# Fitting a nanobody to the strand and loops of a DUF4907 domain

An exposed strand poses a double chemical problem: its backbone needs hydrogen-bond partners, while its nonpolar side chains need cover. This site, on a DUF4907 domain-containing protein from Bacteroidaceae, added proline-containing loops and exposed arginines. Every structure and binding outcome here came from computation, not experiment.

Target: MKQTHQASTGILLLMSLCLCFCTGRKMQDRQQLFTCSPFPTAQGYGYVILQGSDTLIYQPFIPAIGGRRTFPTETQAKNTGQLVVQKLSEGKSPTLTREEVQNCLNKNSH

Starting nanobody: QVQLQESGGGSVQAGGSLKLSCAASGRTISKDSIGWFRQAPGQDREFVATIRSRGTTFYADSVKGRFTISRDNAKNTGYLQMNSLKPEDTAVYYCAAWEGPLAVDVSNFDYWGQGTQVTVSS

The two are predicted to dock like this:
């Protein structure tokens, strides 16, 4: 992984220990993964994007289409949030276009 | 009464810089996520940048590397430093806030400023 990790006091201590292990190949050289967790709302569903255990992005409404409408199904929320996960994993902005959202809403094939 | 007030807009030639400010009153925004959005005539309001209370940031791909969002919680103020400005950055810029994790969509934000015009001439 690149050297763009944000450092904290704990990370500085781990970097000292990692220098001791770096030639031996770090087993933890992966970043904490982004994941999507759909959740119920009063009128439907939304999603959160997690990085490890941290709630990074909270999206209770369908993005990009205007208004504050919720996803009708859990699968639609999950499919849409998984596209956000994909973008973040590629180092891209986590925003979605209207077309991308509409495609995710239409991919209710399971 | 909660108010967000943008300032620092104006006209600049391509390649120039501007720094926008978003001053909040009626609410302490130190626990809020702050967002900047922009809207050109005839277009939808577009995400520009967001910063969480703990400092994590996201940027639109079109501004990454040129714009920097920041905050000064002691002054109850957010900032958007805009460098290497291009004519396509011409828009009304809006500050927004809400109490919660990062938000990148217009629908998430509870509080909005009135906007400040940025015009970049070629």
């Amino acid at each position: 992984m690149k050297q763009t990790h944000q450092a904290s006091t704990g990370i500085l201590l781990l970097m000292s220990l990692c220098l001791c292990f770096c030639t031996g190949r770090k087993m933890q050289d992966r970043q904490q993964l982004f994941t999507c967790s759909p959740f119920p709302t009063a009128q439907g569903y939304g999603y959160v994007i997690l990085q490890g255990s941290d709630t990074l992005i909270y999206q209770p409404f369908i993005p990009a289409i205007g208004g504050r409408r919720t996803f009708p199904t859990e699968t639609q929320a999950k499919n849409t949030g998984q596209l956000v996960v994909q973008k973040l994993s590629e180092g891209k902005s986590p925003t979605l276009t209207r077309e991308e959202v509409q495609n995710c809403l239409n991919k209710n094939s399971h | 009464q909660v108010q967000l007030q943008e300032s620092g807009g104006g006209s600049v030639q391509a390649g120039g810089s501007l720094k926008l400010s978003c001053a909040a009153s009626g609410r302490t925004i130190s626990k809020d996520s702050i967002g900047w959005f922009r809207q050109a005539p005839g277009q939808d309001r577009e995400f520009v940048a967001t910063i969480r209370s703990r400092g994590t940031t996201f940027y639109a791909d079109s501004v990454k590397g040129r714009f920097t969002i920041s905050r000064d919680n002691a002054k109850n103020t957010g900032y958007l430093q805009m460098n290497s400005l291009k004519p396509e950055d011409t828009a009304v810029y809006y500050c927004a806030a809400w109490e919660g994790p990062l938000a990148v969509d217009v629908s998430n934000f509870d509080y909005w400023g009135q906007g400040t015009q940025v015009t970049v001439s070629s």

Numbering is sequential along each chain, and replacements always refer to the binder. In the starting design, CDR3 paired its backbone with the target's Leu56 and Tyr58 and reached along the following loop to Arg68. CDR2 set Phe58 against a hydrophobic patch formed by the target's Leu56, Ile57, Leu88 and Pro94. Each round was compared with the reference, the best design up to that point.

## The hydrophobic patch and the strand

Round 1, Arg52Gln + Phe58Trp + Trp98Tyr + Pro101Met, ranked far lower and gave no reliable pose. It removed the charge that had paired with the target's Asp54 and reshaped side chains covering the patch and strand, so no single cause could be identified.

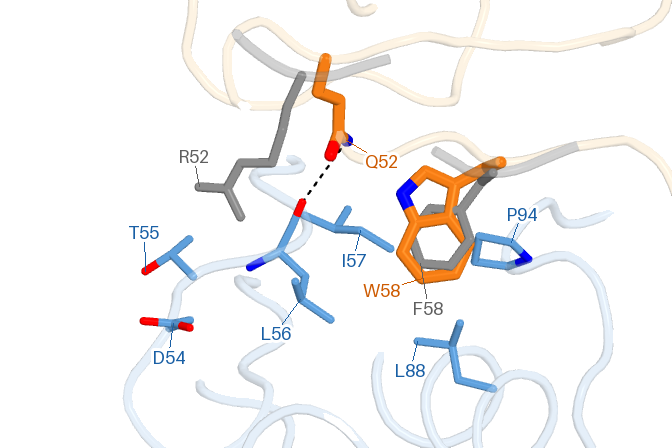
Phe58Trp and Arg52Gln near the target's Asp54, Leu56 and Pro94, with old side chains gray, new ones orange and target residues blue. Throughout, dashed lines are the polar contacts of just the one model drawn; the text counts only contacts that most of the models share.

In round 2, Phe58Tyr + Pro101Ala + Asp105Gly + Phe109Gln was computed to be strongly unfavorable. No placement was convincing. A hydroxyl may have suited the nonpolar patch poorly, and losing proline while adding glycine may have loosened CDR3.

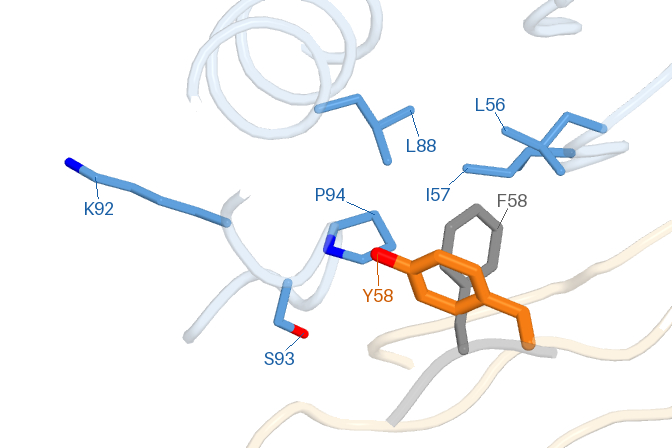
Phe58Tyr beside the target's Leu56, Ile57, Leu88 and Pro94.

## The loop leading to the target's Arg68

Ser107His + Asn108Ser underperformed in silico in round 3. Both original residues had hydrogen-bonded to the target's Gln59. Histidine lay against the target's Gly66 and Gly67 instead, while the shorter serine hardly reached the surface, so lost polar pairing plausibly explained the result.

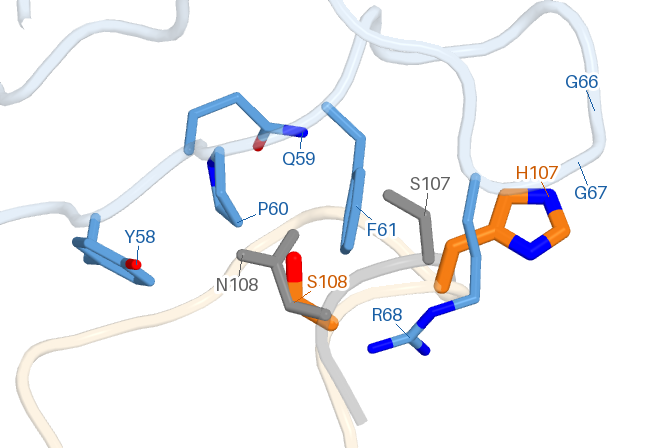
Ser107His and Asn108Ser near the target's Gln59, Phe61 and Gly67.

Round 4, Leu102Asn + Ser107Asp, was predicted to boost binding and became the reference. Asparagine gave up side-chain contact with the target's Leu56 but kept the backbone pairing. Aspartate traded a bond to the target's Gln59 for packing on Arg68 and further bonding to its backbone, while binder Asp105 took over Gln59. Acid near arginine may have helped, though neither replacement was isolated.

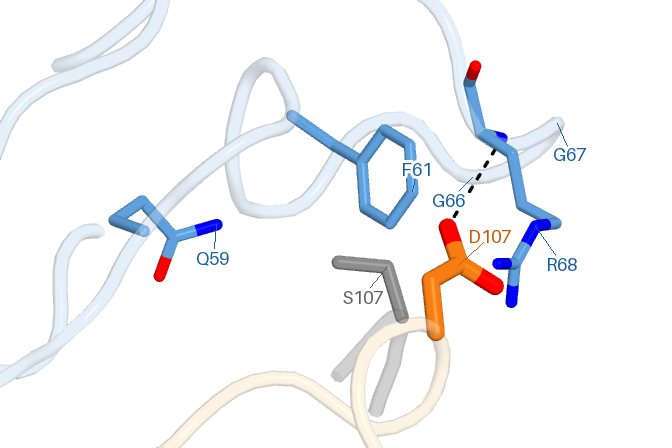
Ser107Asp among the target's Gln59, Phe61 and Arg68.

## CDR2 and CDR3 on either side of the strand

Arg52His + Phe58Arg, in round 5, was expected to reduce affinity sharply, and the pose became uncertain. The reference's Arg52 had bonded to the backbone of the target's Thr55, which histidine might not reach. Arginine at 58 would also have brought charge into the hydrophobic patch.

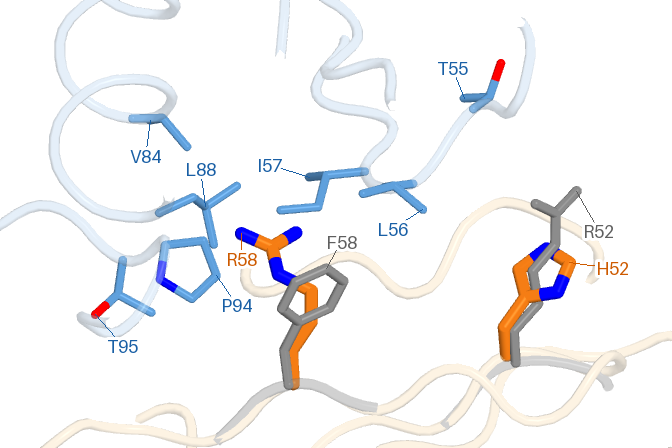
Phe58Arg and Arg52His, overlaid on the earlier pose, near the target's Thr55, Leu56 and Leu88.

Round 6 introduced Phe58Met + Pro101Tyr and ranked lower. Methionine kept the target's Leu56 and Ile57 but lost Leu88 and Pro94; tyrosine kept the target's Tyr58 but lost Thr55. Thinner coverage may have outweighed the packing gained elsewhere.

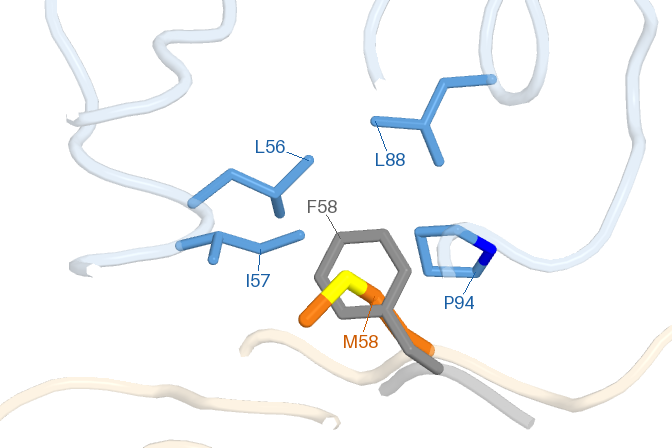
Phe58Met with the target's Leu56, Ile57, Leu88 and Pro94.

For round 7, Tyr59Asp + Asn102Tyr + Asp105Asn + Asp107Ser was computed to be highly unfavorable. The replaced residues had all made hydrogen bonds, to the target's Ser93, strand, Gln59 and Arg68 respectively. Without a trustworthy pose, it was unclear which had suffered.

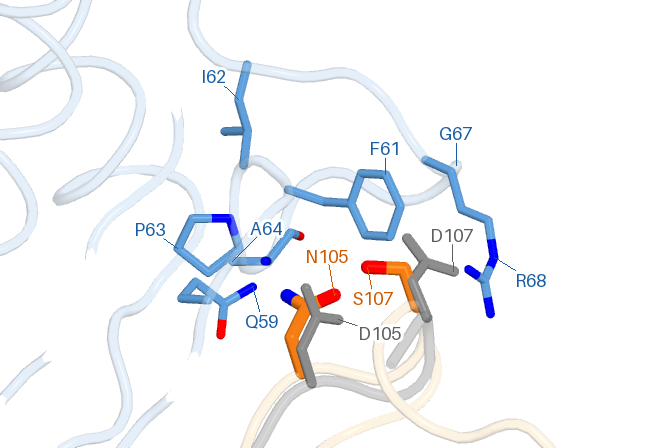
Asp107Ser and Asp105Asn near the target's Gln59, Phe61 and Arg68.

## Around the target's Tyr58 and Pro60

Phe58Val + Trp98Met + Asp105His + Asn108Arg was predicted to diminish binding in round 8. Valine covered less of the patch, and methionine lost tryptophan's contact with the target's Tyr58. Histidine left the target's Gln59 for Pro63, Thr95 and Leu96, and arginine spread over its Tyr58, Pro60 and Phe61, apparently without making up for the lost rings.

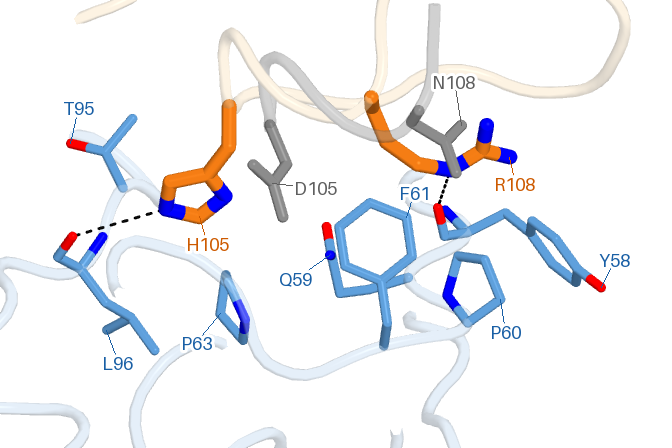
Asp105His and Asn108Arg near the target's Tyr58, Pro60, Pro63 and Thr95.

Round 9, Arg52Lys + Tyr59Gln + Asp107Glu + Asn108Trp, underperformed badly in silico. Lysine formed a salt bridge with the target's Asp54, and tryptophan covered its Tyr58, Pro60 and Phe61. However, glutamine lost the backbone bond to the target's Ser93, and the longer glutamate shifted from the target's Phe61 toward Gly66. These contacts hardly explained so large a drop.

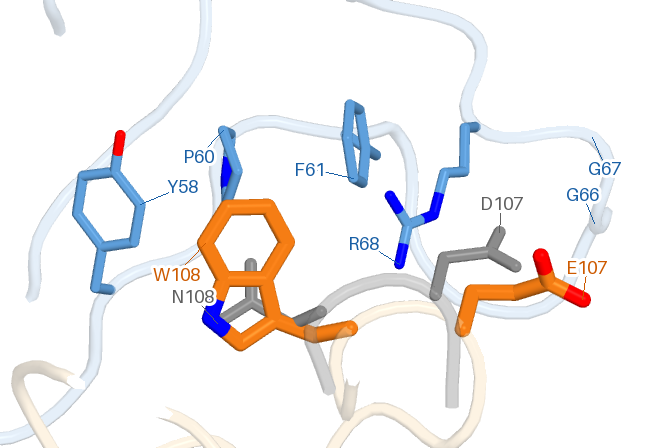
Asp107Glu and Asn108Trp near the target's Pro60, Phe61 and Gly66.

With Phe58Tyr + Tyr59Ser + Asn102Arg + Asn108Lys, round 10 ranked much lower and found no dependable pose. It put a hydroxyl at the patch and added positive charge facing a site already bearing arginines; either could have hurt.

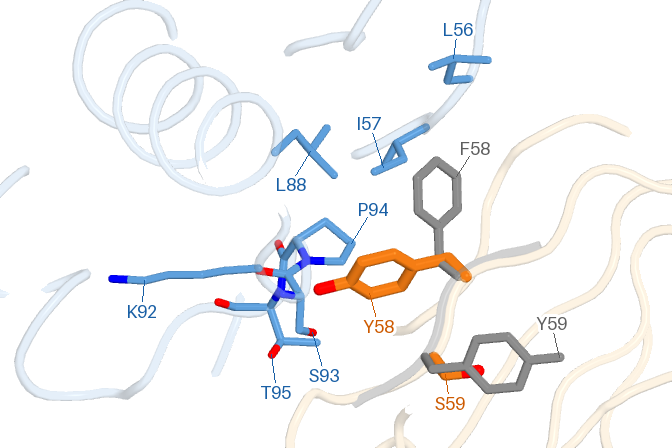
Phe58Tyr and Tyr59Ser, overlaid on the earlier pose, near the target's Leu88, Ser93 and Pro94.

Gly100Pro + Asn108Asp, in round 11, was expected to reduce affinity greatly, leaving the placement unresolved. Binder Gly100 had made no lasting contact, but proline may have distorted the approach to the strand. Aspartate would have placed charge against the target's nonpolar Pro60.

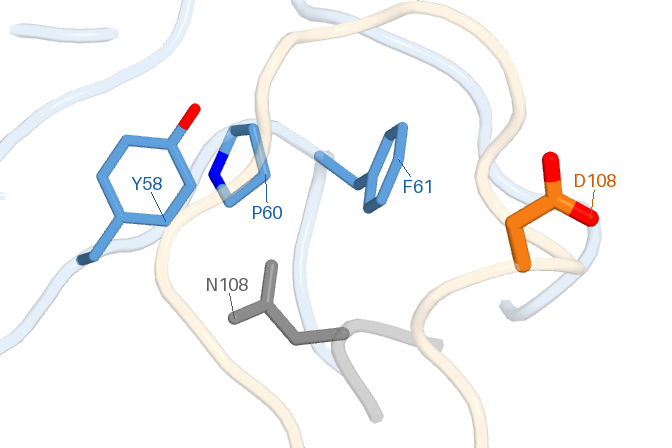
Asn108Asp, overlaid on the earlier pose, beside the target's Tyr58, Pro60 and Phe61.

## Strand pairing and the neighboring patch

Round 12, Phe58Asp + Asn102Ser + Val104Phe + Asn108Leu, was computed to be very unfavorable. Aspartate all but left the patch, and serine kept the backbone pairing only at the target's Leu56. The new phenylalanine and leucine added packing on the target's Ile57, Pro94 and Phe61, but seemingly too little to compensate.

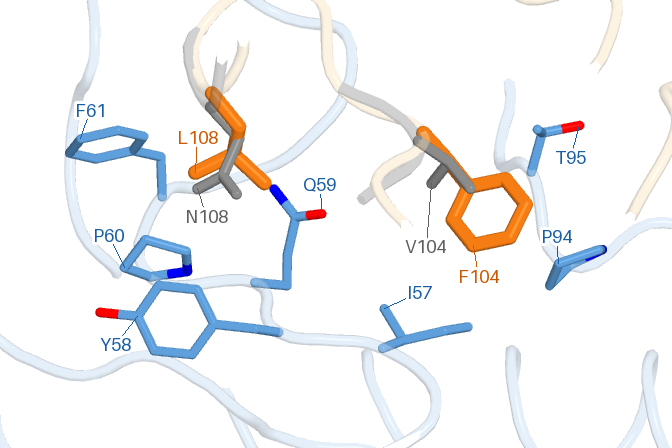
Asn108Leu and Val104Phe near the target's Ile57, Pro60, Phe61 and Pro94.

In round 13, Phe58Met + Asn102Tyr + Asp105Phe + Asn108Phe ranked lower. Methionine again missed the target's Leu88 and Pro94. The new rings all found target surface, but tyrosine lost the backbone pairing, binder Ala103 paired with the target's Leu56 instead, and binder Pro101 came away. The added bulk seemed to have shifted CDR3 out of register.

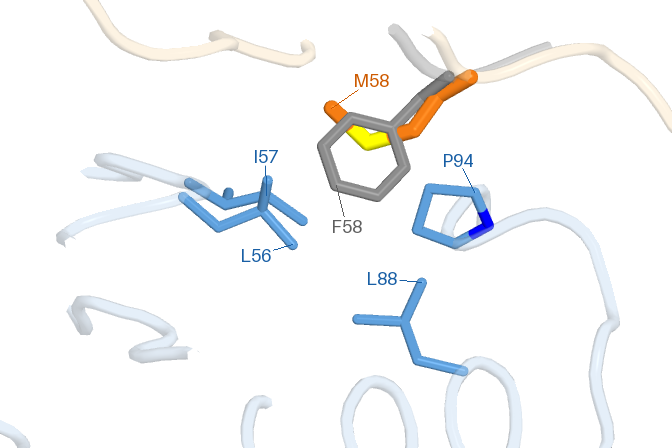
Phe58Met near the target's Leu56, Ile57, Leu88 and Pro94.

Arg52Asn + Asn102Leu left predicted binding essentially unchanged in round 14, and the reference stayed. Asparagine lost the bond to the target's Thr55, while leucine kept the backbone pairing and covered the target's Leu56 and Ile57. The effects may have cancelled, or both may have been small.

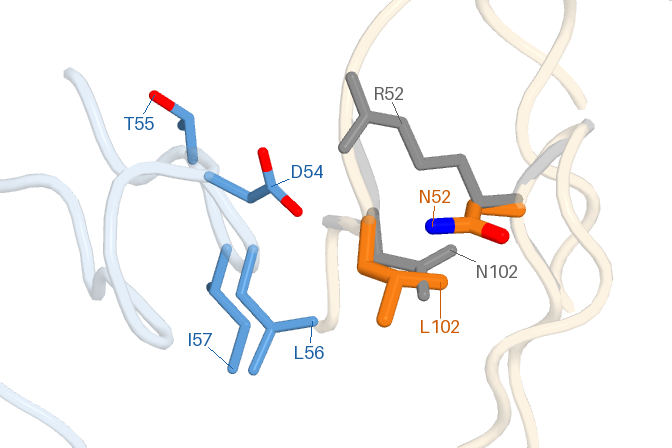
Asn102Leu and Arg52Asn along the target's Asp54 to Ile57.

Round 15, Arg52Tyr + Tyr59Ser + Asn102Gln + Val104Lys, was predicted to diminish binding severely, with no credible pose. Valine had rested on the target's Thr95, where a long, charged lysine may have been hard to accommodate, though the other replacements could equally have contributed.

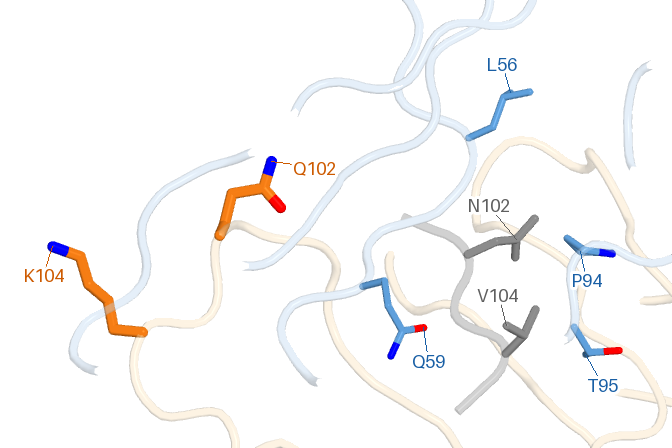
Asn102Gln and Val104Lys, overlaid on the earlier pose, near the target's Leu56, Pro94 and Thr95.

## CDR3 along the target's Tyr58 to Arg68

Trp98Leu + Asp105Tyr + Asp107Ser + Asn108Leu underperformed heavily in silico in round 16 and could not be placed reliably. It removed the ring lying on the target's Tyr58 and the acids meeting its Gln59 and Arg68, perhaps too much support at once.

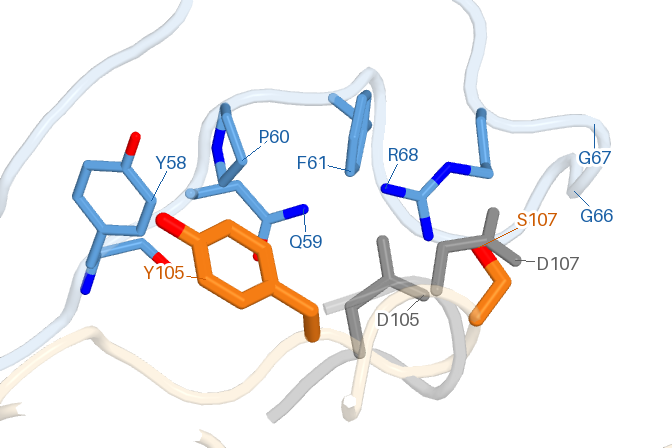
Asp105Tyr and Asp107Ser, overlaid on the earlier pose, near the target's Gln59, Phe61 and Arg68.

Round 17, Phe58Tyr + Pro101Asp + Asp107Glu + Asn108Tyr, ranked far lower, again without a settled pose. Aspartate put charge where proline had covered the target's Thr55 and Tyr58. Every design carrying Phe58Tyr had now fared poorly, though always alongside other replacements.

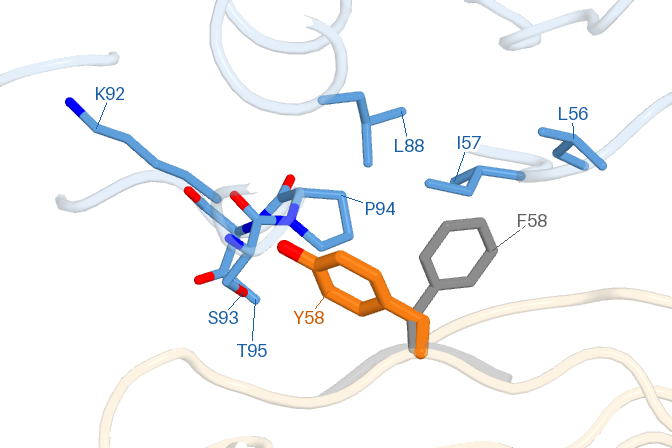
Phe58Tyr, overlaid on the earlier pose, beside the target's Leu56, Leu88 and Pro94.

Asn102Leu + Asn108Val was expected to enhance affinity in round 18 and became the reference. Leucine again combined backbone pairing with cover for the target's Leu56, and valine touched the target's Tyr58 as well as Pro60. Compact nonpolar side chains plausibly suited these surfaces, although the credit could not be divided.

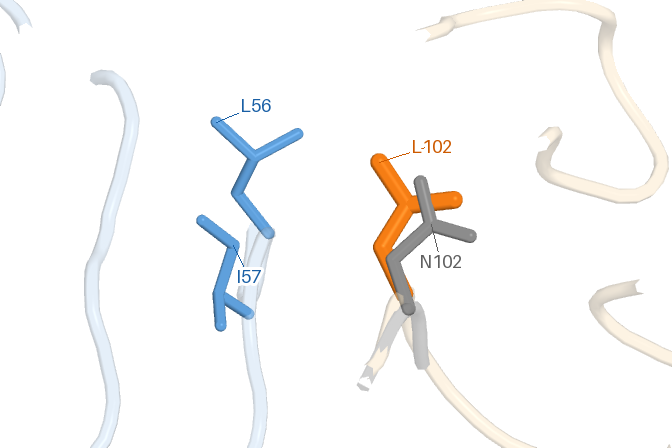
Asn102Leu beside the target's Leu56 and Ile57.

Round 19, Phe58Leu + Glu99Arg + Asp107Ser + Phe109Tyr, outperformed that reference in silico and was carried forward. Leucine touched only the target's Ile57, and arginine made no persistent contact. Serine regained the bond to the target's Gln59, tyrosine's backbone bonded to the target's Arg68, and binder Asp105 returned to the target's Pro63 and Ala64. A better-seated CDR3 may have outweighed reduced patch coverage and the lost CDR2 links to the target's Asp54 and Ser93.

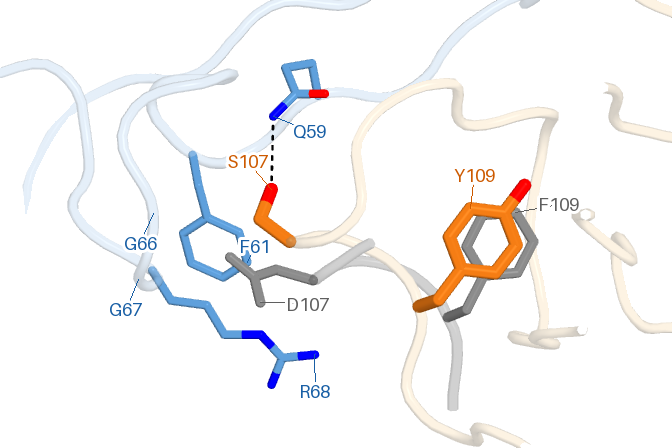
Asp107Ser and Phe109Tyr near the target's Gln59, Phe61 and Arg68.

## The whole interface

The round 19 design was the overall best, ranking far higher than the start with a confidently predicted interface. Positions 102 and 107 had reverted, leaving Phe58Leu + Glu99Arg + Asn108Val + Phe109Tyr as the net change.

Final nanobody: QVQLQESGGGSVQAGGSLKLSCAASGRTISKDSIGWFRQAPGQDREFVATIRSRGTTLYADSVKGRFTISRDNAKNTGYLQMNSLKPEDTAVYYCAAWRGPLAVDVSVYDYWGQGTQVTVSS

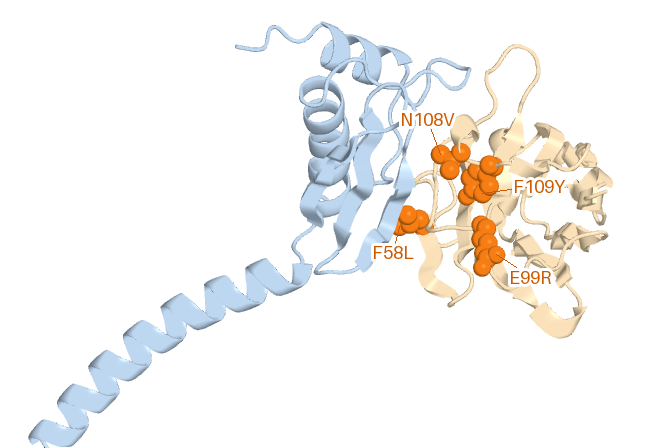
The final complex, with the target pale blue, the binder pale orange and side chains differing from the start as orange spheres.

The predictions favored a CDR3 whose backbone at 102, carrying leucine or asparagine, paired with the target's Leu56 and Tyr58. Around it, binder Trp98, Pro101 and a compact Val108 covered the target's Tyr58, and binder Val104 rested on the target's Pro94 and Thr95. The target's loop suited a short polar residue at 107, serine or aspartate, with binder Asp105 nearby and Tyr109 and Asp110 engaging the target's Arg68. Binder position 58 did best with phenylalanine or leucine. The framework, never varied, supplied Asp44 against the target's Arg98, and Phe47, Asp61 and Lys64 along the target's Gly91 to Thr95.

The predictions disfavored designs with charge or tyrosine at binder position 58, long side chains at 107, bulk at 102 or 108, or replacements of Trp98, Gly100 or Pro101. Since replacements always came in groups, these cautions remained inferences, but extra contact generally did not pay when the strand pairing or loop hydrogen bonds were disturbed.